Engineer: Which surface of the target does this antibody Fv cover?

Analyst: The target is CysO, an archaeal sulfur carrier protein. The Fv covers a short helix, one face of a sheet with its neighbouring loops, and the tail that ends in two glycines. Structures and binding changes here are all computed, with nothing measured.

Engineer: The target sequence is MVIVRLATPLRKFSGGKPEIKTEGSTVREVIDNIEAKSPGFADKILDDSDIKQFINIFHNNEDIRFQKGIDTEIKPDDVLSILPAVSGG

The starting Fv is VH: QVQLQQPGAELVKPGASVKLSCKASGYTSTDAYMHWVKQRPGRGLEWIGRIIVEIGVAAYNEKFKSKATLQVDKPSSTAYMQLSSLTSEDSAVYYCARVEIDEDGAFEYWGQGTTLTVSS VL: QAVVTQESALTTSPGETVTLTCRSSTGIDISNAYVNWVQEKPDHLFTGLIGGTSNRLPGVPARFSGSLIGDKAALTITGGQTEDEAIYFCALGYDQRWVFGGGTKLTVL

The predicted pose of the binder on its target:
Amino acid sequence: MVIVRLATPLRKFSGGKPEIKTEGSTVREVIDNIEAKSPGFADKILDDSDIKQFINIFHNNEDIRFQKGIDTEIKPDDVLSILPAVSGG
Amino acid sequence: QVQLQQPGAELVKPGASVKLSCKASGYTSTDAYMHWVKQRPGRGLEWIGRIIVEIGVAAYNEKFKSKATLQVDKPSSTAYMQLSSLTSEDSAVYYCARVEIDEDGAFEYWGQGTTLTVSS
Amino acid sequence: QAVVTQESALTTSPGETVTLTCRSSTGIDISNAYVNWVQEKPDHLFTGLIGGTSNRLPGVPARFSGSLIGDKAALTITGGQTEDEAIYFCALGYDQRWVFGGGTKLTVL
């Protein structure tokens, strides 16, 4: 199970909770699994099946853009943090 | 209402390091960015970097990558910027600015700045 | 690293409309950047005005508005007032990094 931390503007997709647990062996799979349970999530995160320019995703506190991006591999008990870009972020 | 408290002044010697603080109060969550900005007379504002308060992850202007280190202590609601190997070029006013993630997210809140003087 | 250019100084009069501009010389497509406007008044008093290119922050007077004009971001003060005399900075956010402009000194005579 992967721990997914969602910033406040995204918590409508986690039932208001700051963290949820889900399955997935890549960032893409985790996003797809969240979308399956909470429709609309992918539209907030993805643009044409890749991460939107102003969305920040950290895998174990490292920016996935310096890893394999959306195809970054994820192990059990890893942590993803997903923050929507805001005007000052 | 969010407020950011910075010490008014710091006096340090060349070659030393200093750790500047920015204490936040009046916020409702830790979902925020804390930015650090350098101001010298006639030179406008220079963005140094920002730290994500919730997870402690920083991004830096390349110019400052070897000069500045950003940290956050969530229990004390205090962000820190350490400046190393100080020279007279580091003499400036340093501001923290907080961006709330659960709003329209802008440079909403500013500290009053810390005046750093690097002098023999 | 991108360079953000603003007018060094502009002069206006009470009641007149003035437009301050902000553009990137390299590296940032302003239509794909977050644009912020910040006001500096004497004694290092910084106040956020505009976020997200055009979103006026709470408590900011309605005479301040933000927009894009071509390849530039713009801050328009409609019916400027003497207390609007200040230095105005734009900040462009792109790829998790920020660049501030040099600031525009607005004089209201």

Numbering runs sequentially along each chain. Binder residues are marked heavy or light, and the others are the target's. Each mutant is compared with the baseline, the best design so far. What happens with heavy R50Y and light Y94R?

Analyst: Heavy Arg50 grazes Gly89, and light Tyr94 rests against Gln53. Predicted affinity is lower. No reliable pose emerges, so contacts cannot explain the drop.

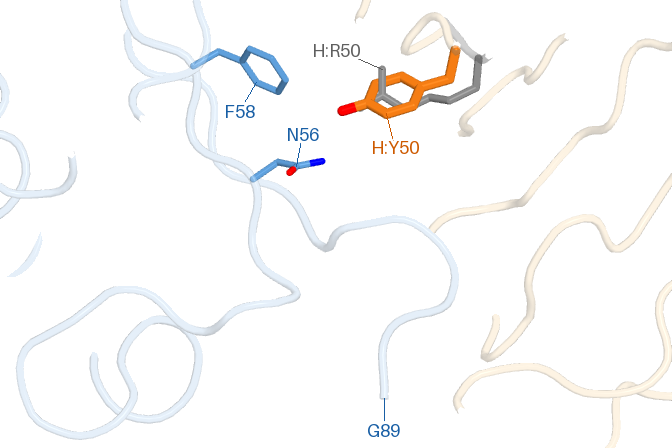
Heavy R50Y near the target's Asn56, Phe58 and Gly89, with the old side chain gray, the new one orange and target residues blue. Dashes in these pictures mark polar contacts in a single prediction; the description keeps to bonds found in a majority of the models.

Engineer: What about heavy I55L and V57M with light N32S and G52D?

Analyst: Heavy Ile55 and Val57 both lean on Phe58, and touch Ser81 and Asn61 respectively. Light Asn32 brushes Gln53 and Phe54, while the backbone of light Gly52 hydrogen-bonds to Ser87. The predicted effect is strongly negative, and the pose is uncertain. Both heavy replacements stay hydrophobic but lose their beta branch, so shape may matter beside Phe58, though the light edits could equally be responsible.

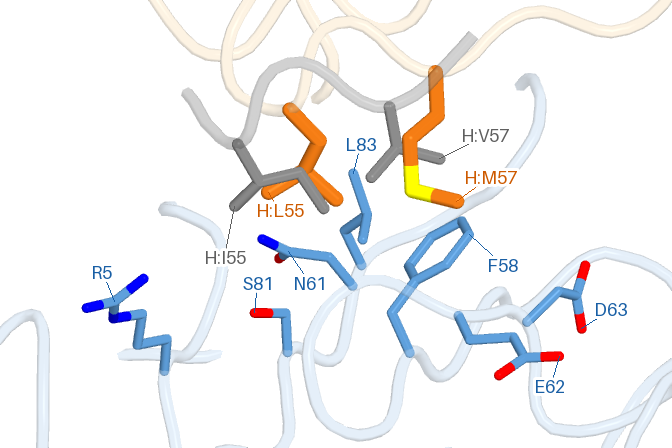
Heavy I55L and V57M beside the target's Phe58, Asn61, Ser81 and Leu83.

Engineer: And heavy E100D with light Y34D?

Analyst: Heavy Glu100 only skims Val86. Light Tyr34 lies against Phe54, Ala85, Val86 and Ser87, and hydrogen-bonds to the Ala85 backbone. Predicted affinity is much lower, with no dependable pose. A short, charged aspartate is probably a poor substitute for a ring covering that largely nonpolar patch.

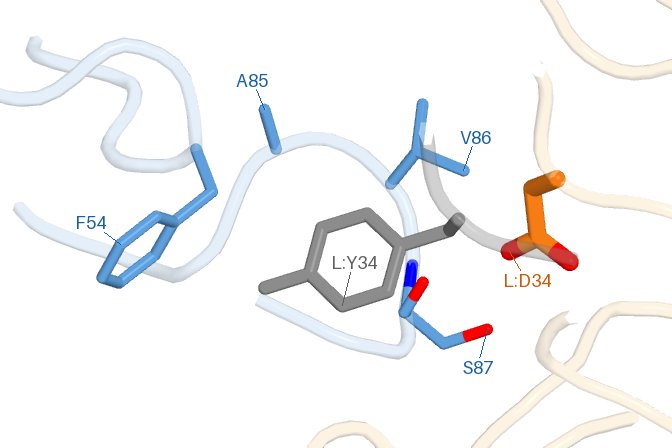
Light Y34D with the target's Phe54, Ala85, Val86 and Ser87.

Engineer: How do heavy Y33H and D104G fare?

Analyst: Heavy Tyr33 presses on Val86 and Gly89, whereas heavy Asp104 has no lasting contact. The predicted effect is large and negative, leaving the binder's placement unresolved. Histidine may cover the tail less well, or glycine may loosen the heavy CDR3 loop.

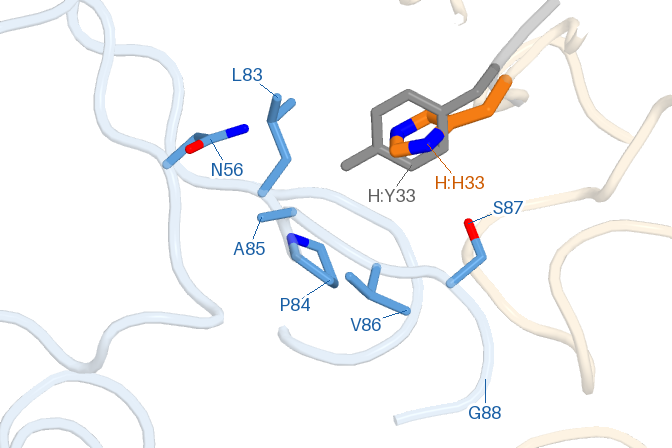
Heavy Y33H near the target's Asn56 and the stretch from Leu83 to Gly88.

Engineer: Suppose heavy F107I comes with light Y34T.

Analyst: Heavy Phe107 sits against Gly88, and light Tyr34 spans Phe54 and the start of the tail. Predicted affinity comes out lower. Heavy Ile107 has no stable contact, light Thr34 reaches only Ser87, and heavy Gly105 loses its backbone hydrogen bonds to Ser87 and Gly88. The smaller side chains seem to leave the tail less supported.

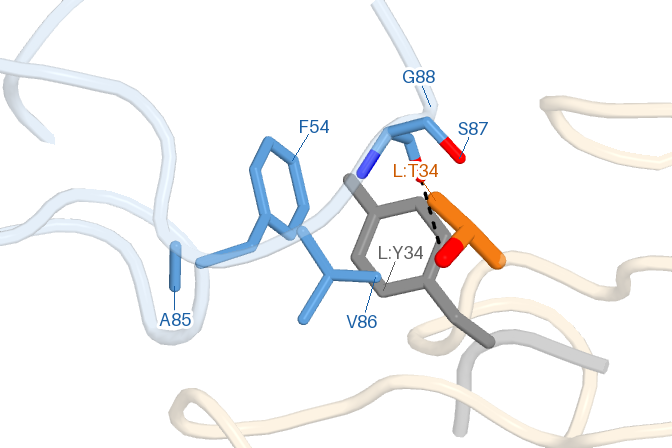
Light Y34T beside the target's Phe54 and Ala85 through Gly88.

Engineer: What if aromatics are exchanged, with light Y34W and W98F?

Analyst: Light Tyr34 bonds to the Ala85 backbone, and light Trp98 lines Ser87, Gly88 and Gly89. Here the predicted effect is negative, without a trustworthy pose. Each edit changes ring size and removes or moves a hydrogen-bond donor, so being aromatic may not be enough.

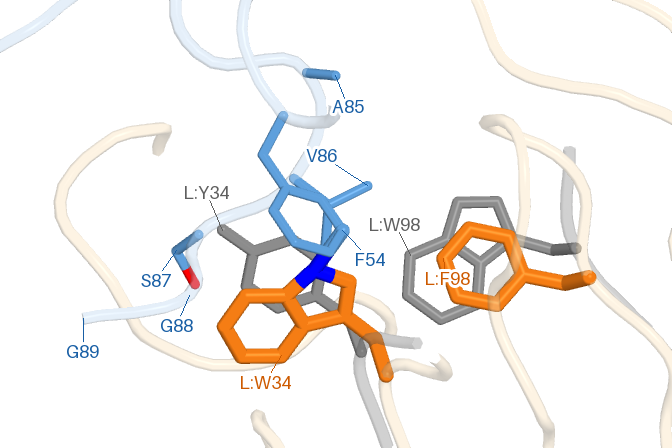
Light Y34W and W98F around the target's Phe54 and Ala85 through Gly89.

Engineer: What do heavy D31M and F107Y do?

Analyst: Heavy Asp31 touches Ala7, hydrogen-bonds to the side chain and backbone of Thr8, and forms a salt bridge with Arg11. Heavy Phe107 meets Gly88. The pair has lower predicted affinity. Heavy Met31 contacts Ala7 and Leu83 but makes none of those polar bonds, and heavy Tyr107 has no steady partner. Nonpolar packing probably fails to repay the lost bonds at the helix.

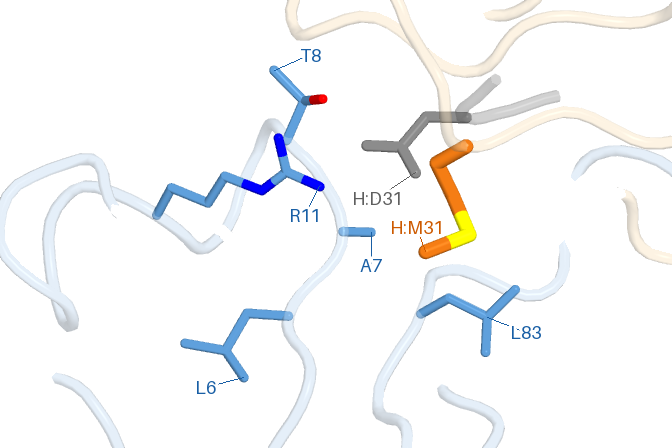
Heavy D31M near the target's Ala7, Thr8, Arg11 and Leu83.

Engineer: And heavy D31E and R50Q together with light Y34E and Y94D?

Analyst: Heavy Asp31 holds Thr8 and Arg11, heavy Arg50 skims Gly89, light Tyr34 covers Phe54 and the tail, and light Tyr94 meets Gln53. Predicted affinity is far lower, and no pose is convincing. Glutamate keeps the charge at heavy 31, but with two rings also turned into acids, its longer reach cannot be judged separately.

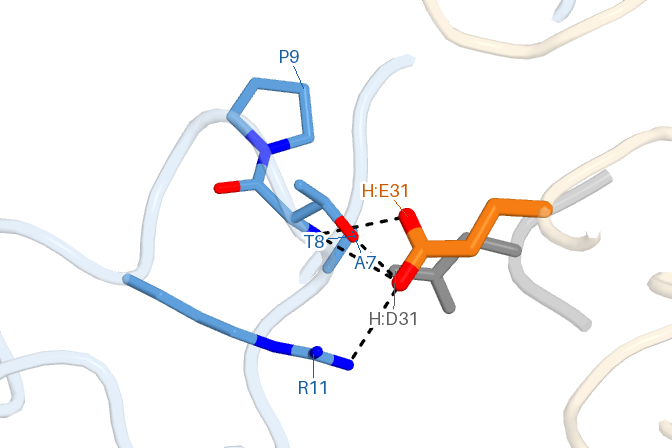
Heavy D31E facing the target's Ala7, Thr8, Pro9 and Arg11.

Engineer: How about heavy S29L, D31N and D102L with light Y94F?

Analyst: Heavy Ser29 and Asp102 brush Thr8 and Pro9 respectively, heavy Asp31 pairs with Arg11, and light Tyr94 touches Gln53. This gives a sharply negative predicted effect and no settled pose. Asparagine resembles aspartate in shape but cannot make the salt bridge, which is one possible cause.

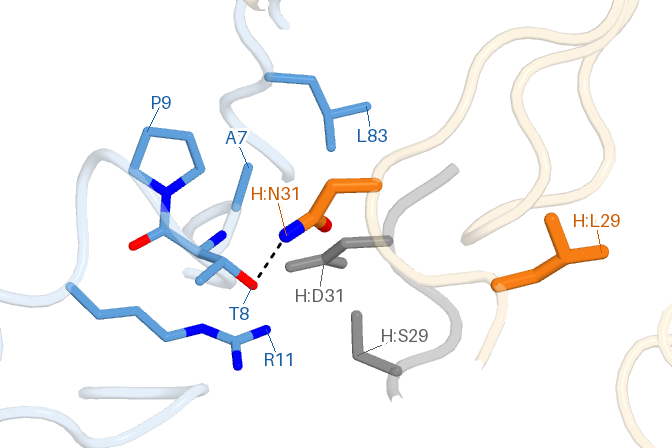
Heavy D31N and S29L near the target's Ala7, Thr8, Pro9 and Arg11.

Engineer: What comes of heavy D31G and Y33N?

Analyst: Heavy Asp31 bonds to the helix, and heavy Tyr33 rests on Val86 and Gly89. Predicted affinity is much lower. The pose is unreliable, but removing both the carboxylate and the ring plausibly weakens two separate holds.

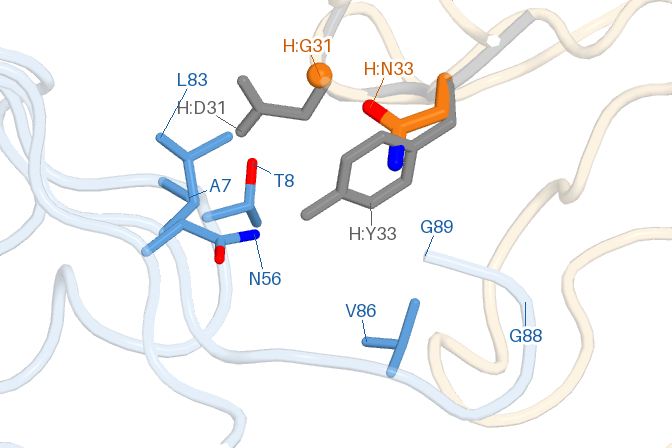
Heavy Y33N and D31G, laid onto the earlier design's pose, near the target's Ala7, Thr8, Val86 and Gly89.

Engineer: What about heavy F107T and light Q96R?

Analyst: Heavy Phe107 contacts Gly88, and light Gln96 lies against Asn56, hydrogen-bonding to it and to Asp63. The predicted effect is strongly positive, and this mutant becomes the baseline. Light Arg96 keeps a bond to Asn56 and lies along Arg65 despite their like charges. Heavy Thr107 has no stable contact, but heavy His35 shifts its bond from the Gly88 backbone to that of Ser87, and heavy Arg50 now bonds to the Gly89 backbone. The tail may be seated better, though neither edit can claim that alone.

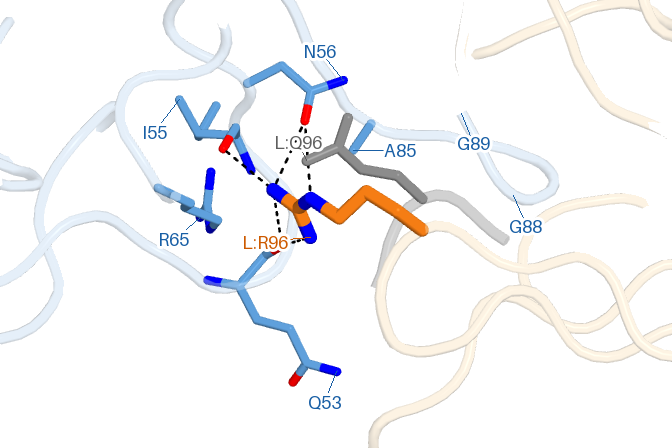
Light Q96R among the target's Gln53, Asn56, Arg65 and Gly89.

Engineer: From there, what do heavy E103K and light R96S do?

Analyst: Heavy Glu103 rests on Thr8, and light Arg96 reaches Asn56 and Arg65. Predicted affinity is far lower. Heavy Lys103 only grazes Thr8 and Pro9, light Ser96 meets Ala85 instead, and the new bonds from heavy His35 and Arg50 disappear. Serine is probably too short to do arginine's job, and lysine may be unwelcome near the helix bearing Arg11.

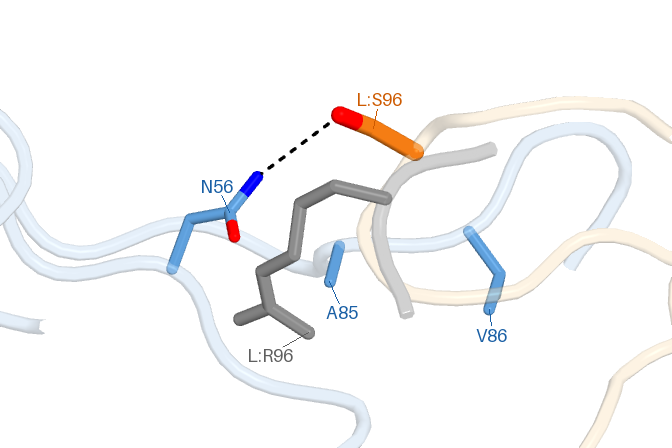
Light R96S, with the old binder laid onto the new pose, near the target's Asn56, Ala85 and Val86.

Engineer: And heavy V99T, I101M and E103D with light G93A?

Analyst: Heavy Val99 touches Ser87, heavy Ile101 touches Pro9 and Pro84, and heavy Glu103 touches Thr8. Light Gly93 skims Phe54 and Gly88. Together they have a negative predicted effect. Heavy Thr99 keeps Ser87 and heavy Met101 adds Leu83, but heavy Asp103 and light Ala93 make only glancing contact. Light Tyr34 stops packing on Ser87 and light Asn36 loses a bond to it, which may outweigh the gain.

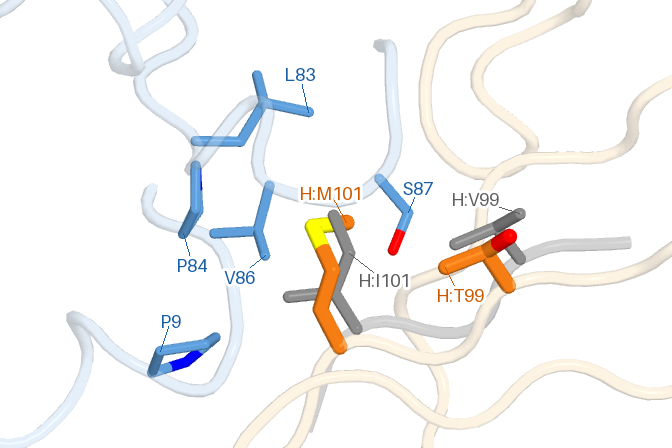
Heavy I101M and V99T beside the target's Pro9, Leu83, Pro84 and Ser87.

Engineer: How does heavy D102G with light Y94E turn out?

Analyst: Both old residues are peripheral, heavy Asp102 brushing Pro9 and light Tyr94 brushing Gln53. Predicted affinity is lower. Heavy Gly102 stays marginal and light Glu94 has no lasting contact, while heavy His35 and Val99 lose Ser87 and light Trp98 loses Gly88. The effect may be indirect, through the loops holding the tail.

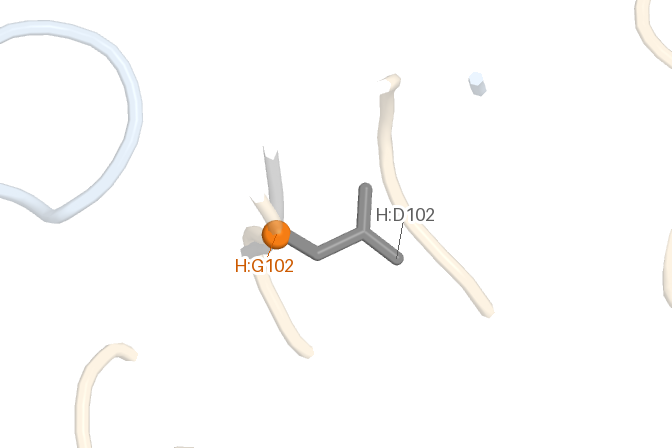
Heavy D102G, with no target residue close enough to be drawn.

Engineer: What happens with heavy V57T and light N32D?

Analyst: Heavy Val57 leans on Phe58 and Asn61, and the backbone of light Asn32 bonds to Gln53. Predicted affinity is higher, so both edits join the baseline. Heavy Thr57 keeps Phe58 and adds a hydrogen bond to the Asn61 backbone, while light Asp32 retains the Gln53 bond. Threonine offers valine's branched shape plus a hydroxyl, which likely suits a spot between a ring and a polar loop, although the aspartate may contribute too.

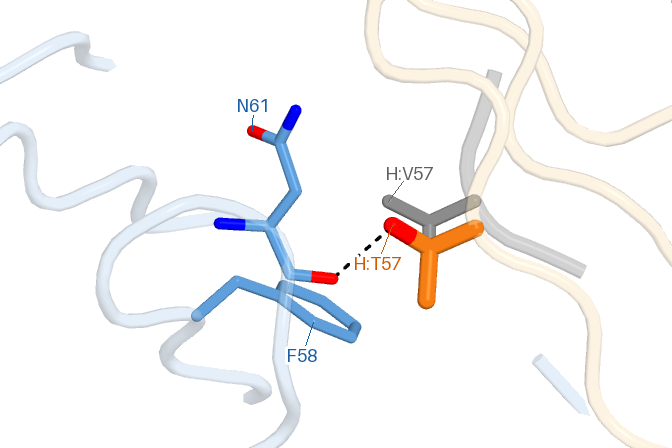
Heavy V57T against the target's Phe58 and Asn61.

Engineer: What about heavy I101M and light G93A on this baseline?

Analyst: Heavy Ile101 now covers Pro9, Leu83 and Pro84, and light Gly93 grazes Phe54 and Gly88. The predicted effect is negative. Heavy Met101 finds the same partners, and light Ala93 merely skims Phe54. Light Trp98 gains a bond to Ser87, but heavy His35 and light Asn36 each lose one, suggesting a less favorable fit of the tail.

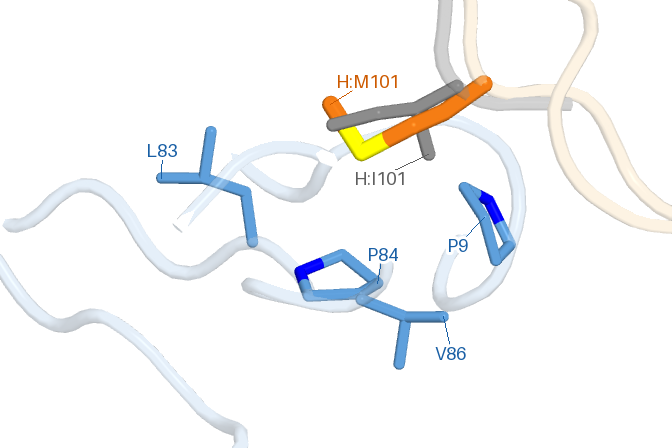
Heavy I101M near the target's Pro9, Leu83, Pro84 and Val86.

Engineer: And light G93A with light W98R?

Analyst: Light Gly93 lies at the edge of Phe54 and Gly88, while light Trp98 presses on Ser87 and Gly88. The mutant's predicted affinity is lower. Light Ala93 meets Ser87, but light Arg98 hardly reaches it, and heavy Tyr33 and Arg50 stop packing on Gly89. A flexible, charged side chain probably makes a poorer wall for the tail than a broad ring.

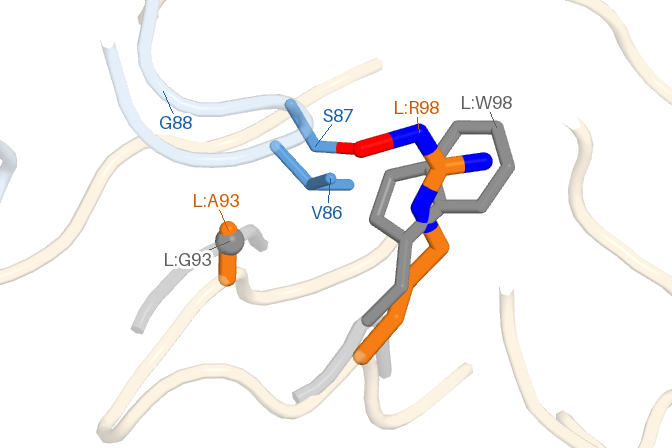
Light W98R and G93A beside the target's Val86, Ser87 and Gly88.

Engineer: What about heavy I52V and I101M with light G52E and G93A?

Analyst: Heavy Ile52 sits on Phe58, and heavy Ile101 on Pro9, Leu83 and Pro84. Light Gly52 has no steady contact, and light Gly93 brushes Phe54 and Gly88. The predicted effect is positive, and all four are kept. Heavy Val52 retains Phe58, heavy Met101 trades Leu83 for Val86, light Ala93 packs against Gly88, and light Glu52 hydrogen-bonds to the Ser87 backbone. Without the two edits at position 52, the other pair lowers predicted affinity, so one or both of those tip the balance. Glutamate's reach to the tail is a plausible reason.

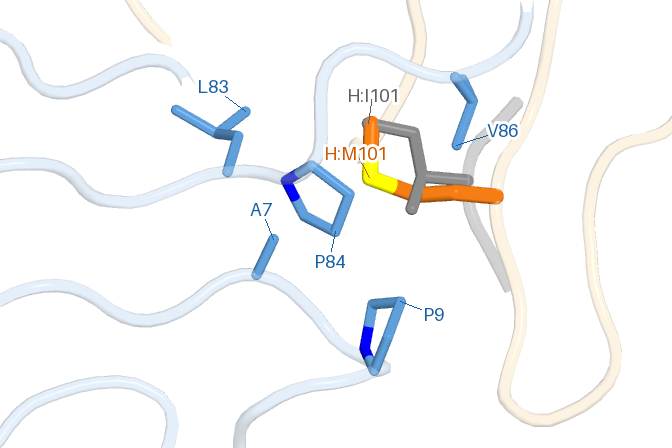
Heavy I101M among the target's Ala7, Pro9, Leu83, Pro84 and Val86.

Engineer: Which design is best overall?

Analyst: That one, with a confidently modelled interface and much higher predicted affinity than the start. It carries heavy I52V, V57T, I101M and F107T, and light N32D, G52E, G93A and Q96R.

Its sequence is VH: QVQLQQPGAELVKPGASVKLSCKASGYTSTDAYMHWVKQRPGRGLEWIGRIVVEIGTAAYNEKFKSKATLQVDKPSSTAYMQLSSLTSEDSAVYYCARVEMDEDGATEYWGQGTTLTVSS VL: QAVVTQESALTTSPGETVTLTCRSSTGIDISDAYVNWVQEKPDHLFTGLIGETSNRLPGVPARFSGSLIGDKAALTITGGQTEDEAIYFCALAYDRRWVFGGGTKLTVL

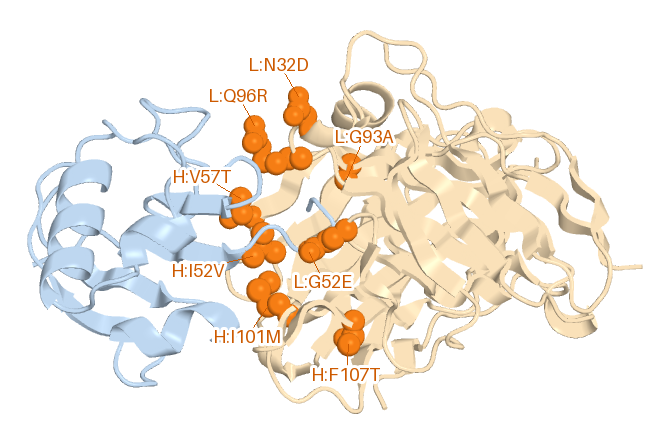
The whole final complex, with the target pale blue, the binder pale orange and side chains that differ from the start as orange spheres.

Engineer: So what does this target want from a binder?

Analyst: The predictions favor enclosing the tail from Ala85 to Gly89. Its glycines have no side chains to grip, so the binder supplies shape and backbone hydrogen bonds. That means rings at heavy Tyr33 and light Tyr34, bonds to the Ser87 backbone from light Asn36, Glu52 and Trp98, and one to Gly89 from heavy Arg50.

At the helix, they favor a short acid, heavy Asp31, facing Thr8 and Arg11, with nonpolar heavy Met101 over Pro9, Pro84 and Val86. Phe58 suits beta-branched side chains at heavy 52, 55 and 57, with a hydroxyl at 57 for the Asn61 backbone. Long, basic light Arg96 forms a salt bridge with Asp63 in the final model, despite neighbouring Arg65.

They argue against replacing heavy Asp31, heavy Tyr33, light Tyr34, light Tyr94 or light Trp98, or shortening light 96 to serine. Every edit comes with others, however, so these preferences are inferences, and a pair that lowers predicted affinity can still belong to a combination that raises it.